Recombinase family protein and a two-helix minibinder: notes on a series of variants

The target in these notes is a recombinase family protein, and the chain shown may be one domain of it.

Target sequence: MPGQIVGYARVSSTSQNLARQLEALGDVERTFEDHQSGKNRAQRPGLEEALRYLRRGDTLRVASMDRLARSLIDLEQIVSELTAREVTVEFVKERLIFSPDAATDPFVTFQRQLIGAVAELERSLIRERQREGIELAKARGVYTGRARRLTDEQVKYVRAAAADGEPKSKIAAHLGVSRRLVYDVLAGNGAYAAPARTPRPALPAGEEIELPFDEPNQGPR

Starting binder sequence: QEKSEIKKMMLEFIQAFAERLKRILREAGSSRDRFDAFMELLIMLNDFQEFGRRNSSSEKAPPEDPEEFFRRLAQLAKKFRKRKKKKKKRR

The two are predicted to dock like this:
Amino acid sequence: MPGQIVGYARVSSTSQNLARQLEALGDVERTFEDHQSGKNRAQRPGLEEALRYLRRGDTLRVASMDRLARSLIDLEQIVSELTAREVTVEFVKERLIFSPDAATDPFVTFQRQLIGAVAELERSLIRERQREGIELAKARGVYTGRARRLTDEQVKYVRAAAADGEPKSKIAAHLGVSRRLVYDVLAGNGAYAAPARTPRPALPAGEEIELPFDEPNQGPR
Amino acid sequence: QEKSEIKKMMLEFIQAFAERLKRILREAGSSRDRFDAFMELLIMLNDFQEFGRRNSSSEKAPPEDPEEFFRRLAQLAKKFRKRKKKKKKRR
């Protein structure tokens, strides 16, 4: 059963750079492209299109890992997603091929396990850096101990009840908390500045890229 | 038997490699440096395996020589310590 070989290229908009990547990809059925510049580096519509186009049995071929992924976490997520969909991922420069679940080669299996472990280490390093930043803020008095008193479910209740028009004093009485706390939740003050984050915190920082964003992926862009 | 010893050696190899890798990545100064170090590591591992295959053409790929692999891993670690020192002079 032949699958298609699909190319992906990501360049900073020079035609010569693109041509070199296309030459490295060789004979492919179709190529998707992203053209990156300073303000739109996070956007990858060409990659998103490629991911929608790829089918089971296909191969995604990329000139090198850094043309596909921006970080170890990103690399692990893309490779894992594609191999779970039974799509092969090939990196020409690194001469690596990650096949779905046909792991009869112990060395390929080892390399796949390395990607997972390294991504987890990267997550730990980012989390450690974020913890250090919180401790420095505590030392300066920015945090006042356990600022967040309500659980995620209680925060959702407060916001839903307020949206339904319930008086804030009644909401506070229902939860057994101060009215000020209810106002803080609704205004997004202090520990409630954003919707409750997922339970999985960001990795400790090695070099804080300030995850674009404090907010998941939306950073400055 | 000897199979038990080979399995024990493989586990020790994996453990030592994992510790060295963690050290290299922790000592890299940024997420980009860690990504670059990892890409170089994978190239090195692939080259090492292919070198072994070429030198043993009539056999299935022989087991990798753990001692030589660890020597090359140590060289990689030294390389990225220098890059840690220069880490943020991206100009």
């Amino acid at each position: 059963m032949p699958g298609q070989i699909v190319g992906y290229a990501r360049v900073s908009s020079t035609s010569q750079n693109l041509a070199r990547q296309l030459e490295a990809l060789g004979d492919v059925e179709r190529t998707f492209e992203d053209h990156q510049s300073g303000k739109n580096r996070a956007q990858r519509p060409g990659l998103e299109e490629a991911l929608r186009y790829l089918r089971r049995g296909d191969t995604l071929r990329v000139a090198s890992m850094d043309r596909l992924a921006r970080s170890l976490i990103d690399l692990e997520q893309i490779v894992s997603e594609l191999t779970a969909r039974e799509v092969t991922v090939e990196f020409v420069k690194e001469r690596l091929i990650f096949s779905p679940d046909a792991a009869t080669d112990p060395f390929v299996t080892f390399q796949r396990q390395l990607i997972g472990a390294v991504a987890e280490l990267e997550r730990s390093l980012i989390r450690e850096r974020q913890r250090e930043g919180i401790e420095l803020a505590k030392a300066r008095g920015v945090y006042t101990g356990r600022a967040r008193r309500l659980t995620d479910e209680q925060v959702k209740y407060v916001r839903a009840a307020a949206a339904d028009g319930e008086p804030k004093s009644k909401i506070a009485a229902h939860l057994g908390v101060s009215r000020r706390l209810v106002y803080d939740v609704l205004a997004g003050n202090g520990a409630y500045a954003a919707p409750a984050r997922t339970p999985r915190p960001a990795l400790p920082a090695g070099e804080e890229i300030e995850l674009p964003f404090d907010e998941p992926n939306q950073g400055p862009r | 038997q000897e199979k038990s010893e080979i399995k024990k050696m493989m586990l020790e190899f994996i453990q030592a490699f994992a510790e060295r890798l963690k050290r290299i990545l922790r000592e890299a100064g940024s997420s980009r440096d860690r990504f670059d170090a990892f890409m170089e590591l994978l190239i090195m591992l692939n080259d090492f395996q292919e070198f072994g295959r070429r030198n043993s053409s009539s056999e299935k790929a022989p087991p990798e020589d753990p001692e030589e692999f660890f020597r090359r891993l140590a060289q990689l670690a030294k390389k990225f310590r220098k890059r840690k020192k220069k880490k943020k002079k991206r100009r």

Every structure and every binding outcome below was computed, with a model judging each interface on the computer, and nothing was measured in the laboratory.

Against the target, the p.Met39Arg variant was predicted to perform better than the template, which at this point was the starting design. Residue 39 sits on the binder's second helix. Met39 had rested against the target's Met65 and Asp66. Arg39 kept the contact with Met65 and formed a salt bridge with the target's Glu94. A likely reason is charge: a positive side chain suits an acidic neighbor better than a neutral one does. The mutation was carried forward, and the template now had Arg39.

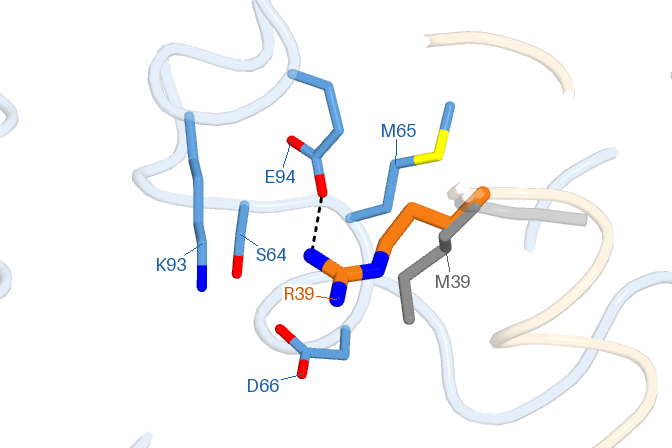
Close-up of p.Met39Arg, with the old side chain in gray, the new one in orange and target residues including Met65, Asp66, Lys93 and Glu94 in blue. Here and below, any dashes link polar atoms that lie close in one sampled model; only those that persist from model to model count as bonds in the text.

Quick pass on p.Arg26Tyr: it was predicted to hurt binding badly. Residue 26 is on the binder's first helix, where Arg26 lay against the target's Leu125 and made a salt bridge with its Glu128. Tyr26 still touched Leu125, but the salt bridge was gone, and the whole binder shifted in its modelled pose. Tyrosine has no positive charge to offer Glu128, which probably accounts for part of the loss. The template stayed as it was.

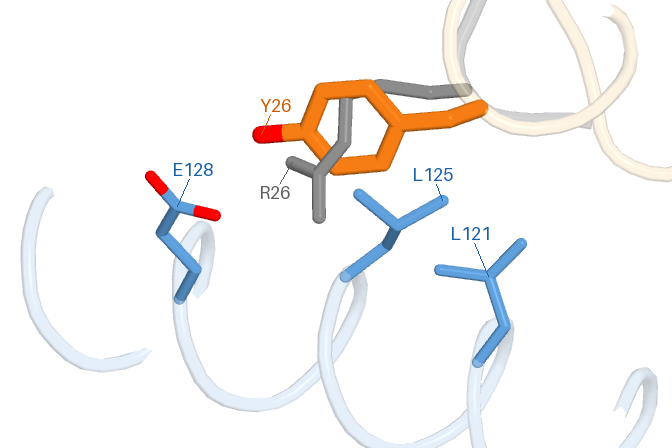
Close-up of p.Arg26Tyr with the target's Leu121, Leu125 and Glu128.

So here's the deal with the p.Ile14Met variant: it was predicted to bind the target better. Ile14, on the first helix, had no steady contact with the target. Met14 reached the target's Phe107 and Phe110. Nearby, the binder's Leu21 now met Leu114, Phe38 met Leu75, and the side chain of Asn46 hydrogen-bonded to the main chain of Glu94. Methionine is longer and more flexible than isoleucine, which may be what let it reach the two aromatic rings. The template now carried Met14 as well as Arg39.

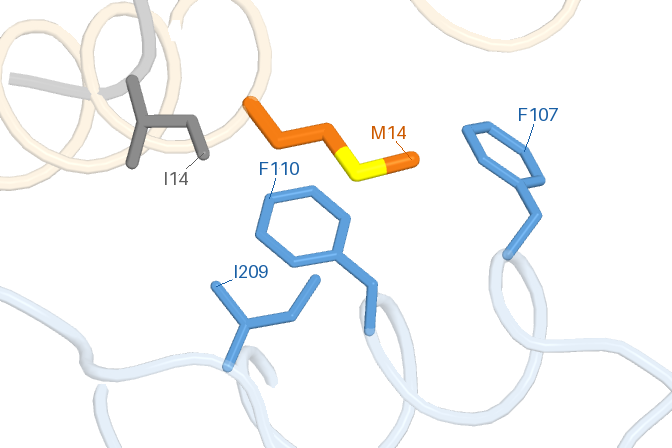
Close-up of p.Ile14Met with the target's Phe107, Phe110 and Ile209.

Against the target, the variant combining p.Gln15Tyr, p.Phe17Arg, p.Leu21Val and p.Arg34His was predicted to perform much worse than the template. In the template, Gln15 made no steady contact, Phe17 packed against the target's Phe110 and Leu114, Leu21 covered Leu114 and Val118, and Arg34 held Glu122 in a salt bridge while lying along Leu125. The model could not settle on a reliable pose for the variant, so its new contacts can't be read. Putting a charged arginine where Phe17 met greasy residues is one plausible problem, but the four mutations came together and none can be blamed alone. The template was unchanged.

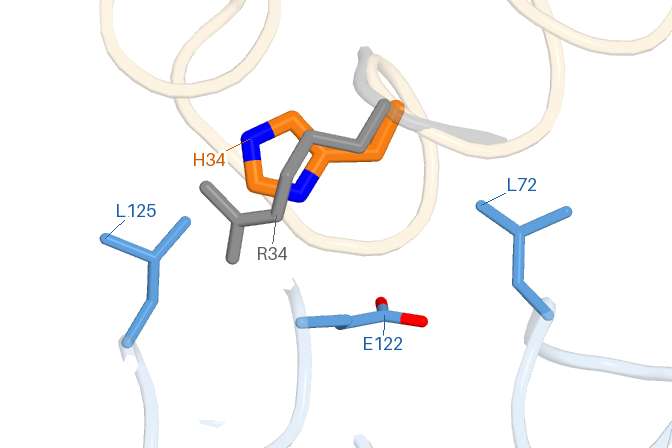
Close-up of p.Arg34His with the target's Leu72, Glu122 and Leu125.

Quick pass on p.Arg26Tyr, now made on the template with Arg39 and Met14: it was again predicted to hurt binding badly. In this template Arg26 lay against the target's Leu121 and no longer had a salt bridge with Glu128. Tyr26 moved over to Leu125. One greasy contact was swapped for another, so the contacts don't explain so large a drop. Losing the positive charge near an acidic stretch of the target may still matter. The template kept Arg26.

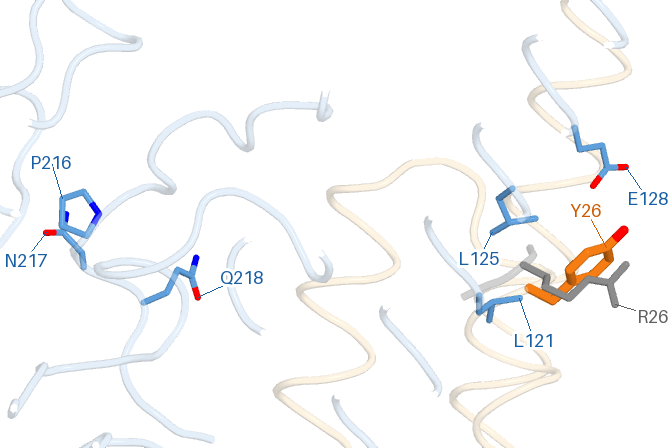
Close-up of p.Arg26Tyr on the updated template, with target residues including Leu121, Leu125 and Glu128.

So here's the deal with the p.Arg39Gln variant: it was predicted to bind the target about the same. Arg39 had salt bridges with the target's Asp66 and Glu94, but it also sat close to Lys93, which carries the same charge. Gln39 gave up the salt bridges and kept a hydrogen bond to Glu94. Perhaps the lost attraction was offset by the relief of that repulsion. With no gain predicted, the template kept Arg39.

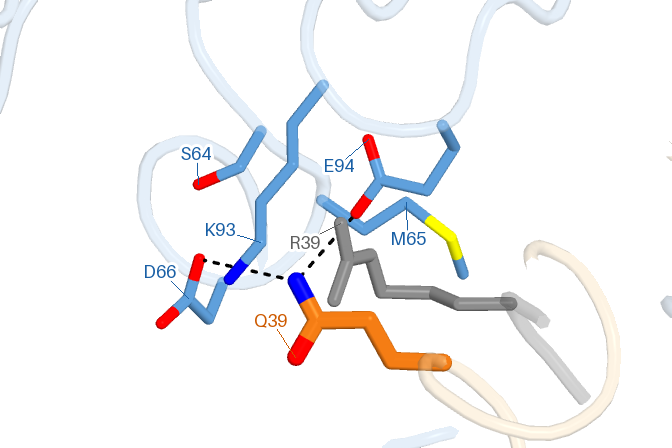
Close-up of p.Arg39Gln with target residues including Met65, Asp66, Lys93 and Glu94.

Against the target, the p.Leu45Ile variant was predicted to perform much worse than the template. Leu45, on the second helix, packed against the target's Phe110. Ile45 made only slight contact with Phe110 and Leu114, and the pose shifted. Phe17 lost both Phe110 and Leu114, and Leu21 lost Leu114, while Asn46 gained a contact with Leu96. The two side chains are equally greasy and equal in size, so the difference probably lies in shape: isoleucine branches closer to the main chain. Leu45 stayed in the template.

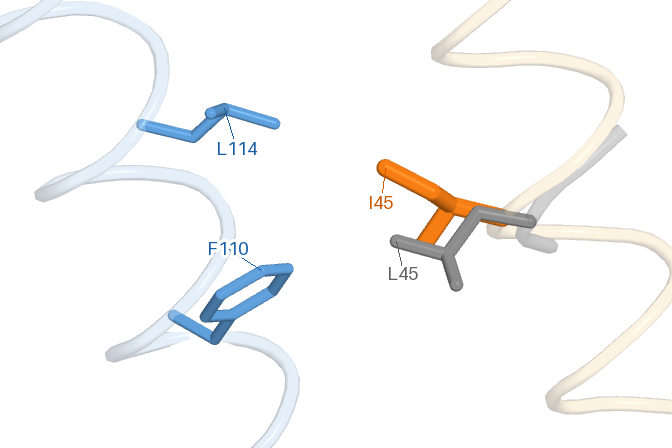
Close-up of p.Leu45Ile, the old binder laid onto the new pose, with the target's Phe110 and Leu114.

Quick pass on p.Glu19Ile, p.Arg26Val, p.Phe35Glu and p.Arg39Asn together: the combination was predicted to hurt binding badly. Glu19 had no steady contact to lose, and Arg26 lay on the target's Leu121. Phe35, on the second helix, was surrounded by Met65, Asp66, Ala69, Ser71, Leu72 and Leu75, and Arg39 bridged Asp66 and Glu94. No trustworthy pose came out for the variant. A negative charge in the greasy setting of Phe35, close to Asp66, looks unfavorable, but the effects of the four can't be separated. The template stood.

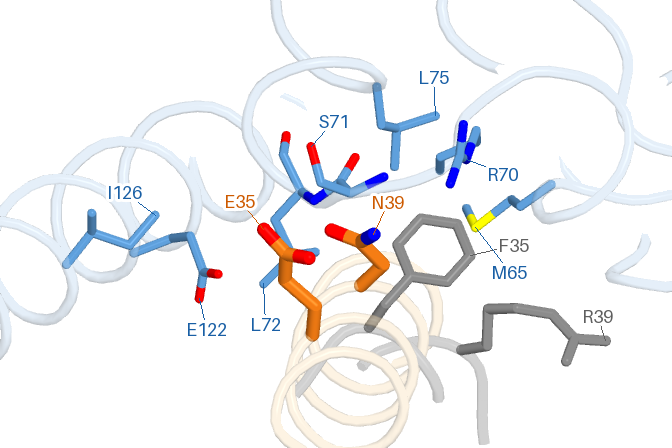
Close-up of p.Phe35Glu and p.Arg39Asn, the variant laid onto the earlier design's pose, with target residues including Met65, Ser71, Leu72 and Leu75.

So here's the deal with the p.Ser31Tyr variant: it was predicted to bind the target much worse. Ser31, at the start of the second helix, hydrogen-bonded to the target's Glu122. Tyr31 only rested against Glu122, and the pose shifted. Arg26 lost Leu121, and Asn46 lost its hydrogen bond to the main chain of Glu94, though it gained a contact with Leu96. The likeliest reason is bulk, since tyrosine is far larger than serine. Ser31 stayed in the template.

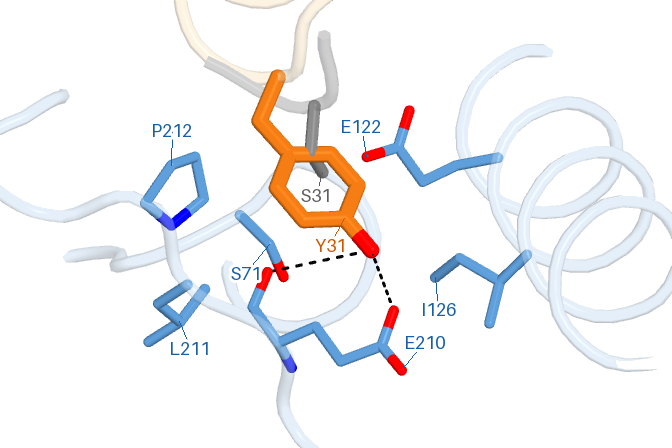
Close-up of p.Ser31Tyr with target residues including Ser71, Glu122 and Ile126.

Against the target, the p.Arg26Lys variant was predicted to perform on par with the template. Lys26 packed against the target's Leu121 just as Arg26 had. Both side chains are long and positively charged, which probably explains why one could stand in for the other. It also fits the poor predictions for tyrosine here, a residue without that charge. The template kept Arg26.

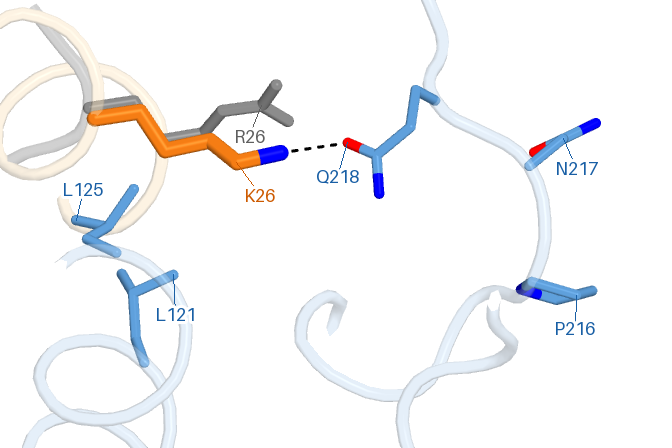
Close-up of p.Arg26Lys with target residues including Leu121 and Leu125.

Quick pass on p.Leu42Gln: it was predicted to hurt binding. Leu42, in the middle of the second helix, packed against the target's Met65 and Leu96. Gln42 kept both neighbors and added a hydrogen bond to the target's Gln111, so a list of contacts would suggest a gain. A plausible explanation is that a polar side chain pays a price for leaving water to sit among greasy ones, and a single hydrogen bond may not repay it. Leu42 remained in the template.

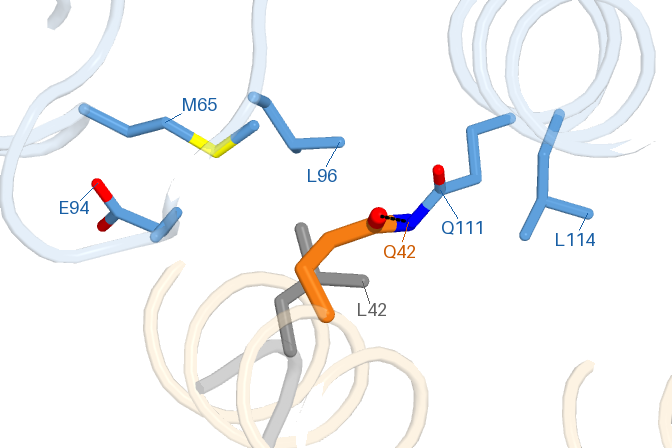
Close-up of p.Leu42Gln with target residues including Met65, Leu96, Gln111 and Leu114.

So here's the deal with the p.Ala18Lys variant: it was predicted to bind the target worse. Ala18, on the first helix, sat against the target's Phe110. Lys18 touched Leu114 instead, and the pose shifted. Met14 lost Phe107, and Phe35 lost Leu75. A long, charged side chain probably had no easy place where a small alanine had fitted closely. The template kept Ala18.

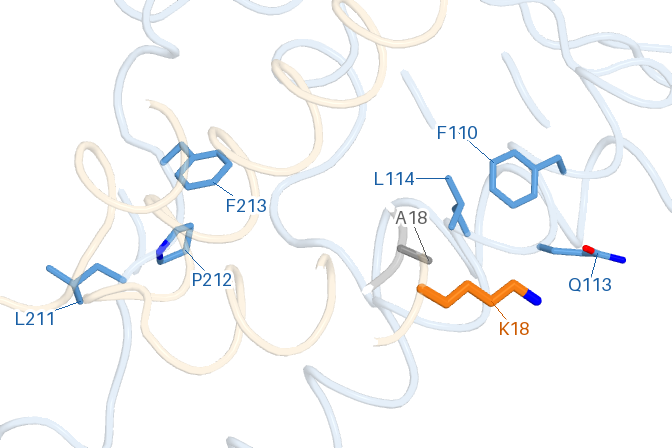
Close-up of p.Ala18Lys with target residues including Phe110, Gln113 and Leu114.

Against the target, the p.Leu25Phe variant was predicted to perform much worse than the template. Leu25, on the first helix, packed against the target's Val118 and Leu121. Phe25 kept both and also reached Leu72 and Glu122. The cost appeared elsewhere: the pose shifted, Met14 lost Phe107, Arg26 lost Leu121, and Phe38 lost Leu75. The larger ring probably pushed the helices out of their earlier fit. Leu25 stayed.

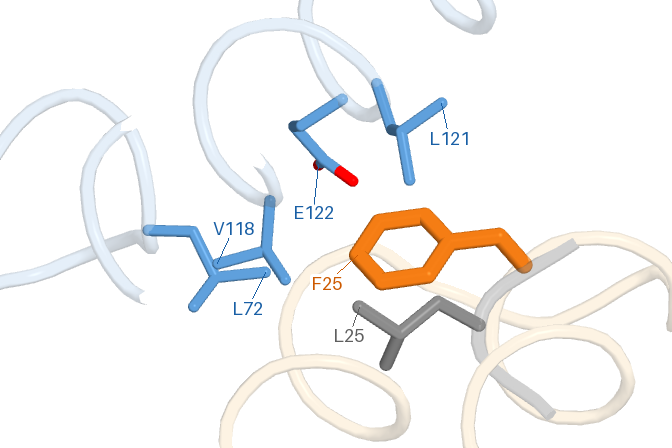
Close-up of p.Leu25Phe with the target's Leu72, Val118, Leu121 and Glu122.

Quick pass on p.Arg34Thr: it was predicted to hurt binding badly. Arg34, on the second helix, had a salt bridge with the target's Glu122 and lay along Leu125. Thr34 was left with only faint contact with Val118 and Glu122. The pose shifted too: Met14 lost Phe107, Leu21 lost Leu114, and Arg26 lost Leu121, against one new contact between Leu42 and Ile115. Threonine is short and uncharged, so it could not replace the salt bridge. The template kept Arg34.

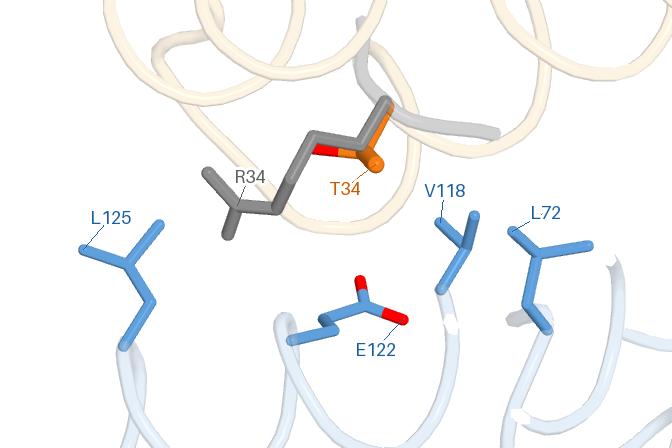
Close-up of p.Arg34Thr with the target's Leu72, Val118, Glu122 and Leu125.

So here's the deal with the variant carrying p.Met14His, p.Glu19Asp, p.Phe38Trp and p.Gln49Met: it was predicted to bind the target much worse. His14 kept the target's Phe110 but lost Phe107. Trp38 kept Leu72, Ile115 and Val118 but lost Leu75 and Leu114. Residue 19 had no steady contact before or after, and Met49 packed against Phe107 as Gln49 had. The losses were at positions 14 and 38, and tryptophan's bulk may have fitted poorly, but the grouping leaves the cause open. The template was unchanged.

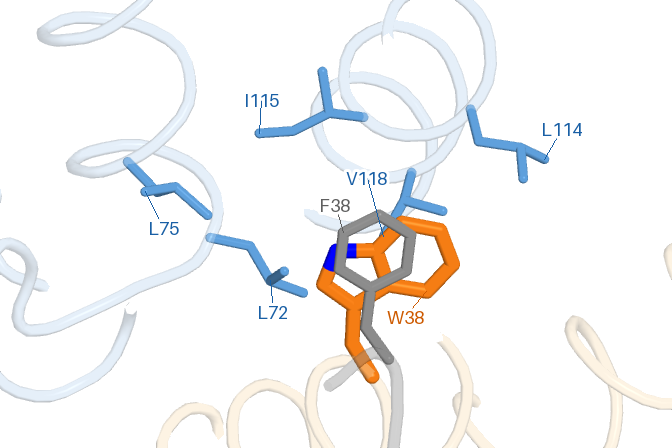
Close-up of p.Phe38Trp with the target's Leu72, Leu75, Leu114, Ile115 and Val118.

Against the target, the p.Asp47Trp variant was predicted to perform worse than the template. Asp47, on the second helix, formed a salt bridge with the target's Arg95. Trp47 found no steady contact at all, and Arg26 lost its contact with Leu121. The simplest reading is the loss of a negative charge opposite a positive one. Asp47 stayed in the template.

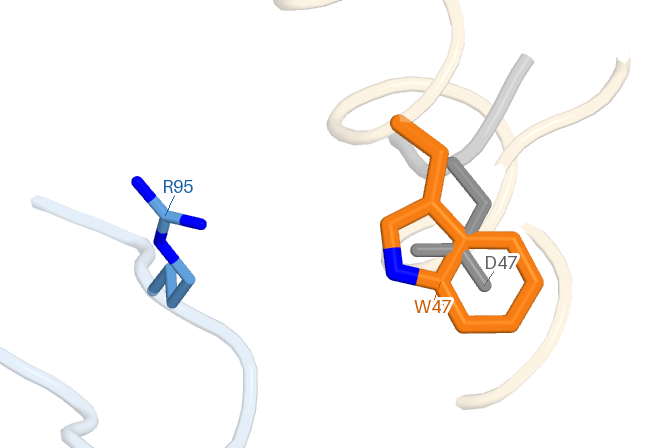
Close-up of p.Asp47Trp with the target's Arg95.

Quick pass on p.Ser31Ala, p.Arg39Gln, p.Leu42Met and p.Gln49Ile together: the combination was predicted to help binding. Ala31 lost the hydrogen bond to the target's Glu122. Gln39 hydrogen-bonded to Asp66 and Glu94 in place of salt bridges. Met42 left Met65 but packed against Leu96, Gln111 and Leu114, and Ile49 kept Phe107. Elsewhere, Lys22 met Leu121, Glu50 met Arg95, and Arg53 formed a salt bridge with Asp105, while Phe35 lost Leu75. The added greasy contact around Met42 may have helped. Since p.Arg39Gln alone had been predicted neutral, it is unlikely to be the whole story, but the credit can't be divided further. All four mutations entered the template.

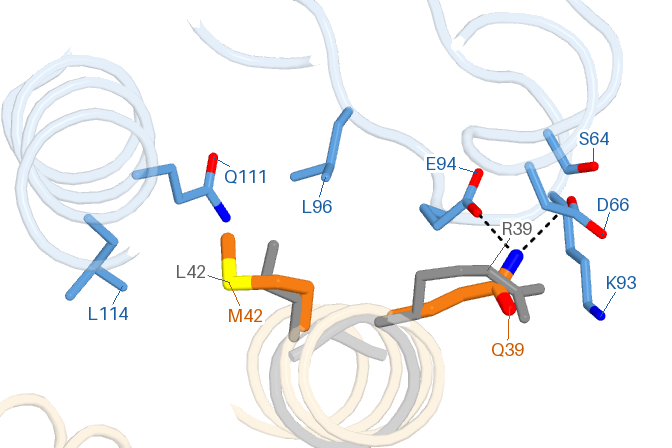
Close-up of p.Arg39Gln and p.Leu42Met with target residues including Asp66, Glu94, Leu96, Gln111 and Leu114.

So here's the deal with the variant carrying p.Ala18Pro, p.Phe35Tyr, p.Gln39Val and p.Asp47Glu: it was predicted to bind the target much worse. Pro18 touched the target's Phe110 and Leu114. Tyr35 hydrogen-bonded to the main chain of Met65 and Asp66 but lost Ala69, Arg70 and Ser71. Val39 lost the hydrogen bonds to Asp66 and Glu94, and Glu47 lost the salt bridge with Arg95. Proline commonly disturbs helices, which may have contributed, but no single mutation was isolated. The template was kept.

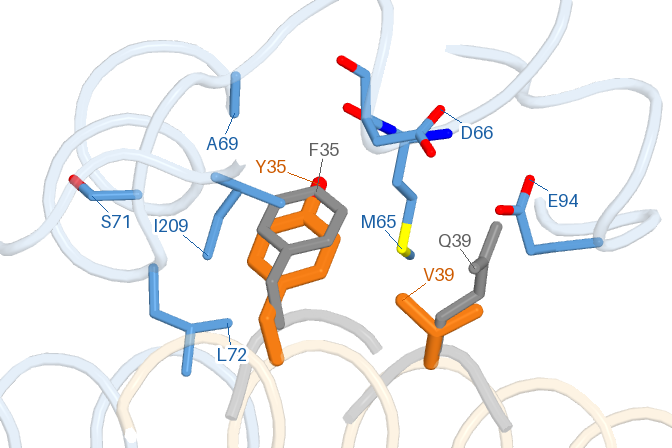
Close-up of p.Phe35Tyr and p.Gln39Val with target residues including Met65, Asp66, Leu72 and Glu94.

The overall best was therefore the template that had taken in p.Ser31Ala, p.Arg39Gln, p.Leu42Met and p.Gln49Ile. Against the starting design it carried Met14, Ala31, Gln39, Met42 and Ile49, and it was predicted to bind far better.

Final binder sequence: QEKSEIKKMMLEFMQAFAERLKRILREAGSARDRFDAFQELMIMLNDFIEFGRRNSSSEKAPPEDPEEFFRRLAQLAKKFRKRKKKKKKRR

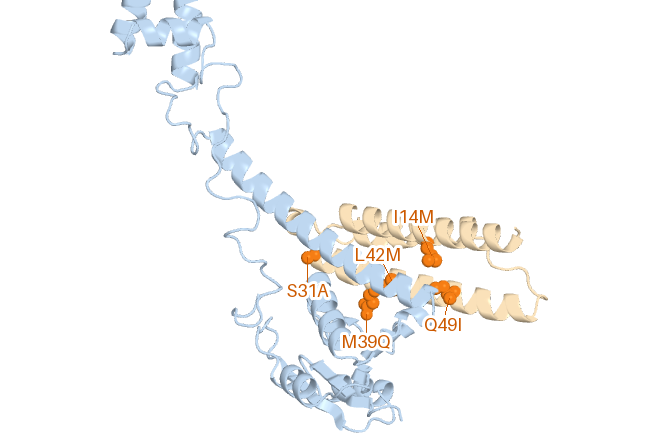
The whole final complex, with the target in pale blue, the binder in pale orange and the side chains that differ from the start as orange spheres.

What, then, did this target want from a binder, as far as the predictions go? Mainly a greasy surface shared by two helices. Met14, Phe17, Ala18, Leu21 and Leu25 on the first helix, with Phe38, Met42, Leu45 and Ile49 on the second, covered the target's stretch from Phe107 to Leu121. The predictions favored close fit over bulk there: methionine over isoleucine at 14, alanine over lysine at 18, leucine over phenylalanine at 25, and leucine over isoleucine at 45. At 42 they favored a greasy side chain over glutamine, and methionine did well there, though only as part of a group.

Around that surface, charge mattered. Position 26 favored arginine or lysine over tyrosine. Position 34 favored arginine, opposite Glu122, over threonine, and position 47 favored aspartate, opposite Arg95, over tryptophan. Position 39, near Asp66 and Glu94, favored arginine over methionine, with glutamine about as good as arginine. Position 31 favored a small side chain: tyrosine was predicted to be harmful, while alanine was accepted within a successful group.

Some lessons stay tentative. Phe17, Phe35 and Phe38 were changed only alongside other residues, so keeping them rests on their many greasy neighbors rather than on a clean test. The same goes for avoiding proline at 18 and glutamate at 47. For a next design, the predictions favor keeping the greasy core closely fitted, keeping the charges matched to their partners, and avoiding large side chains where small ones already fit.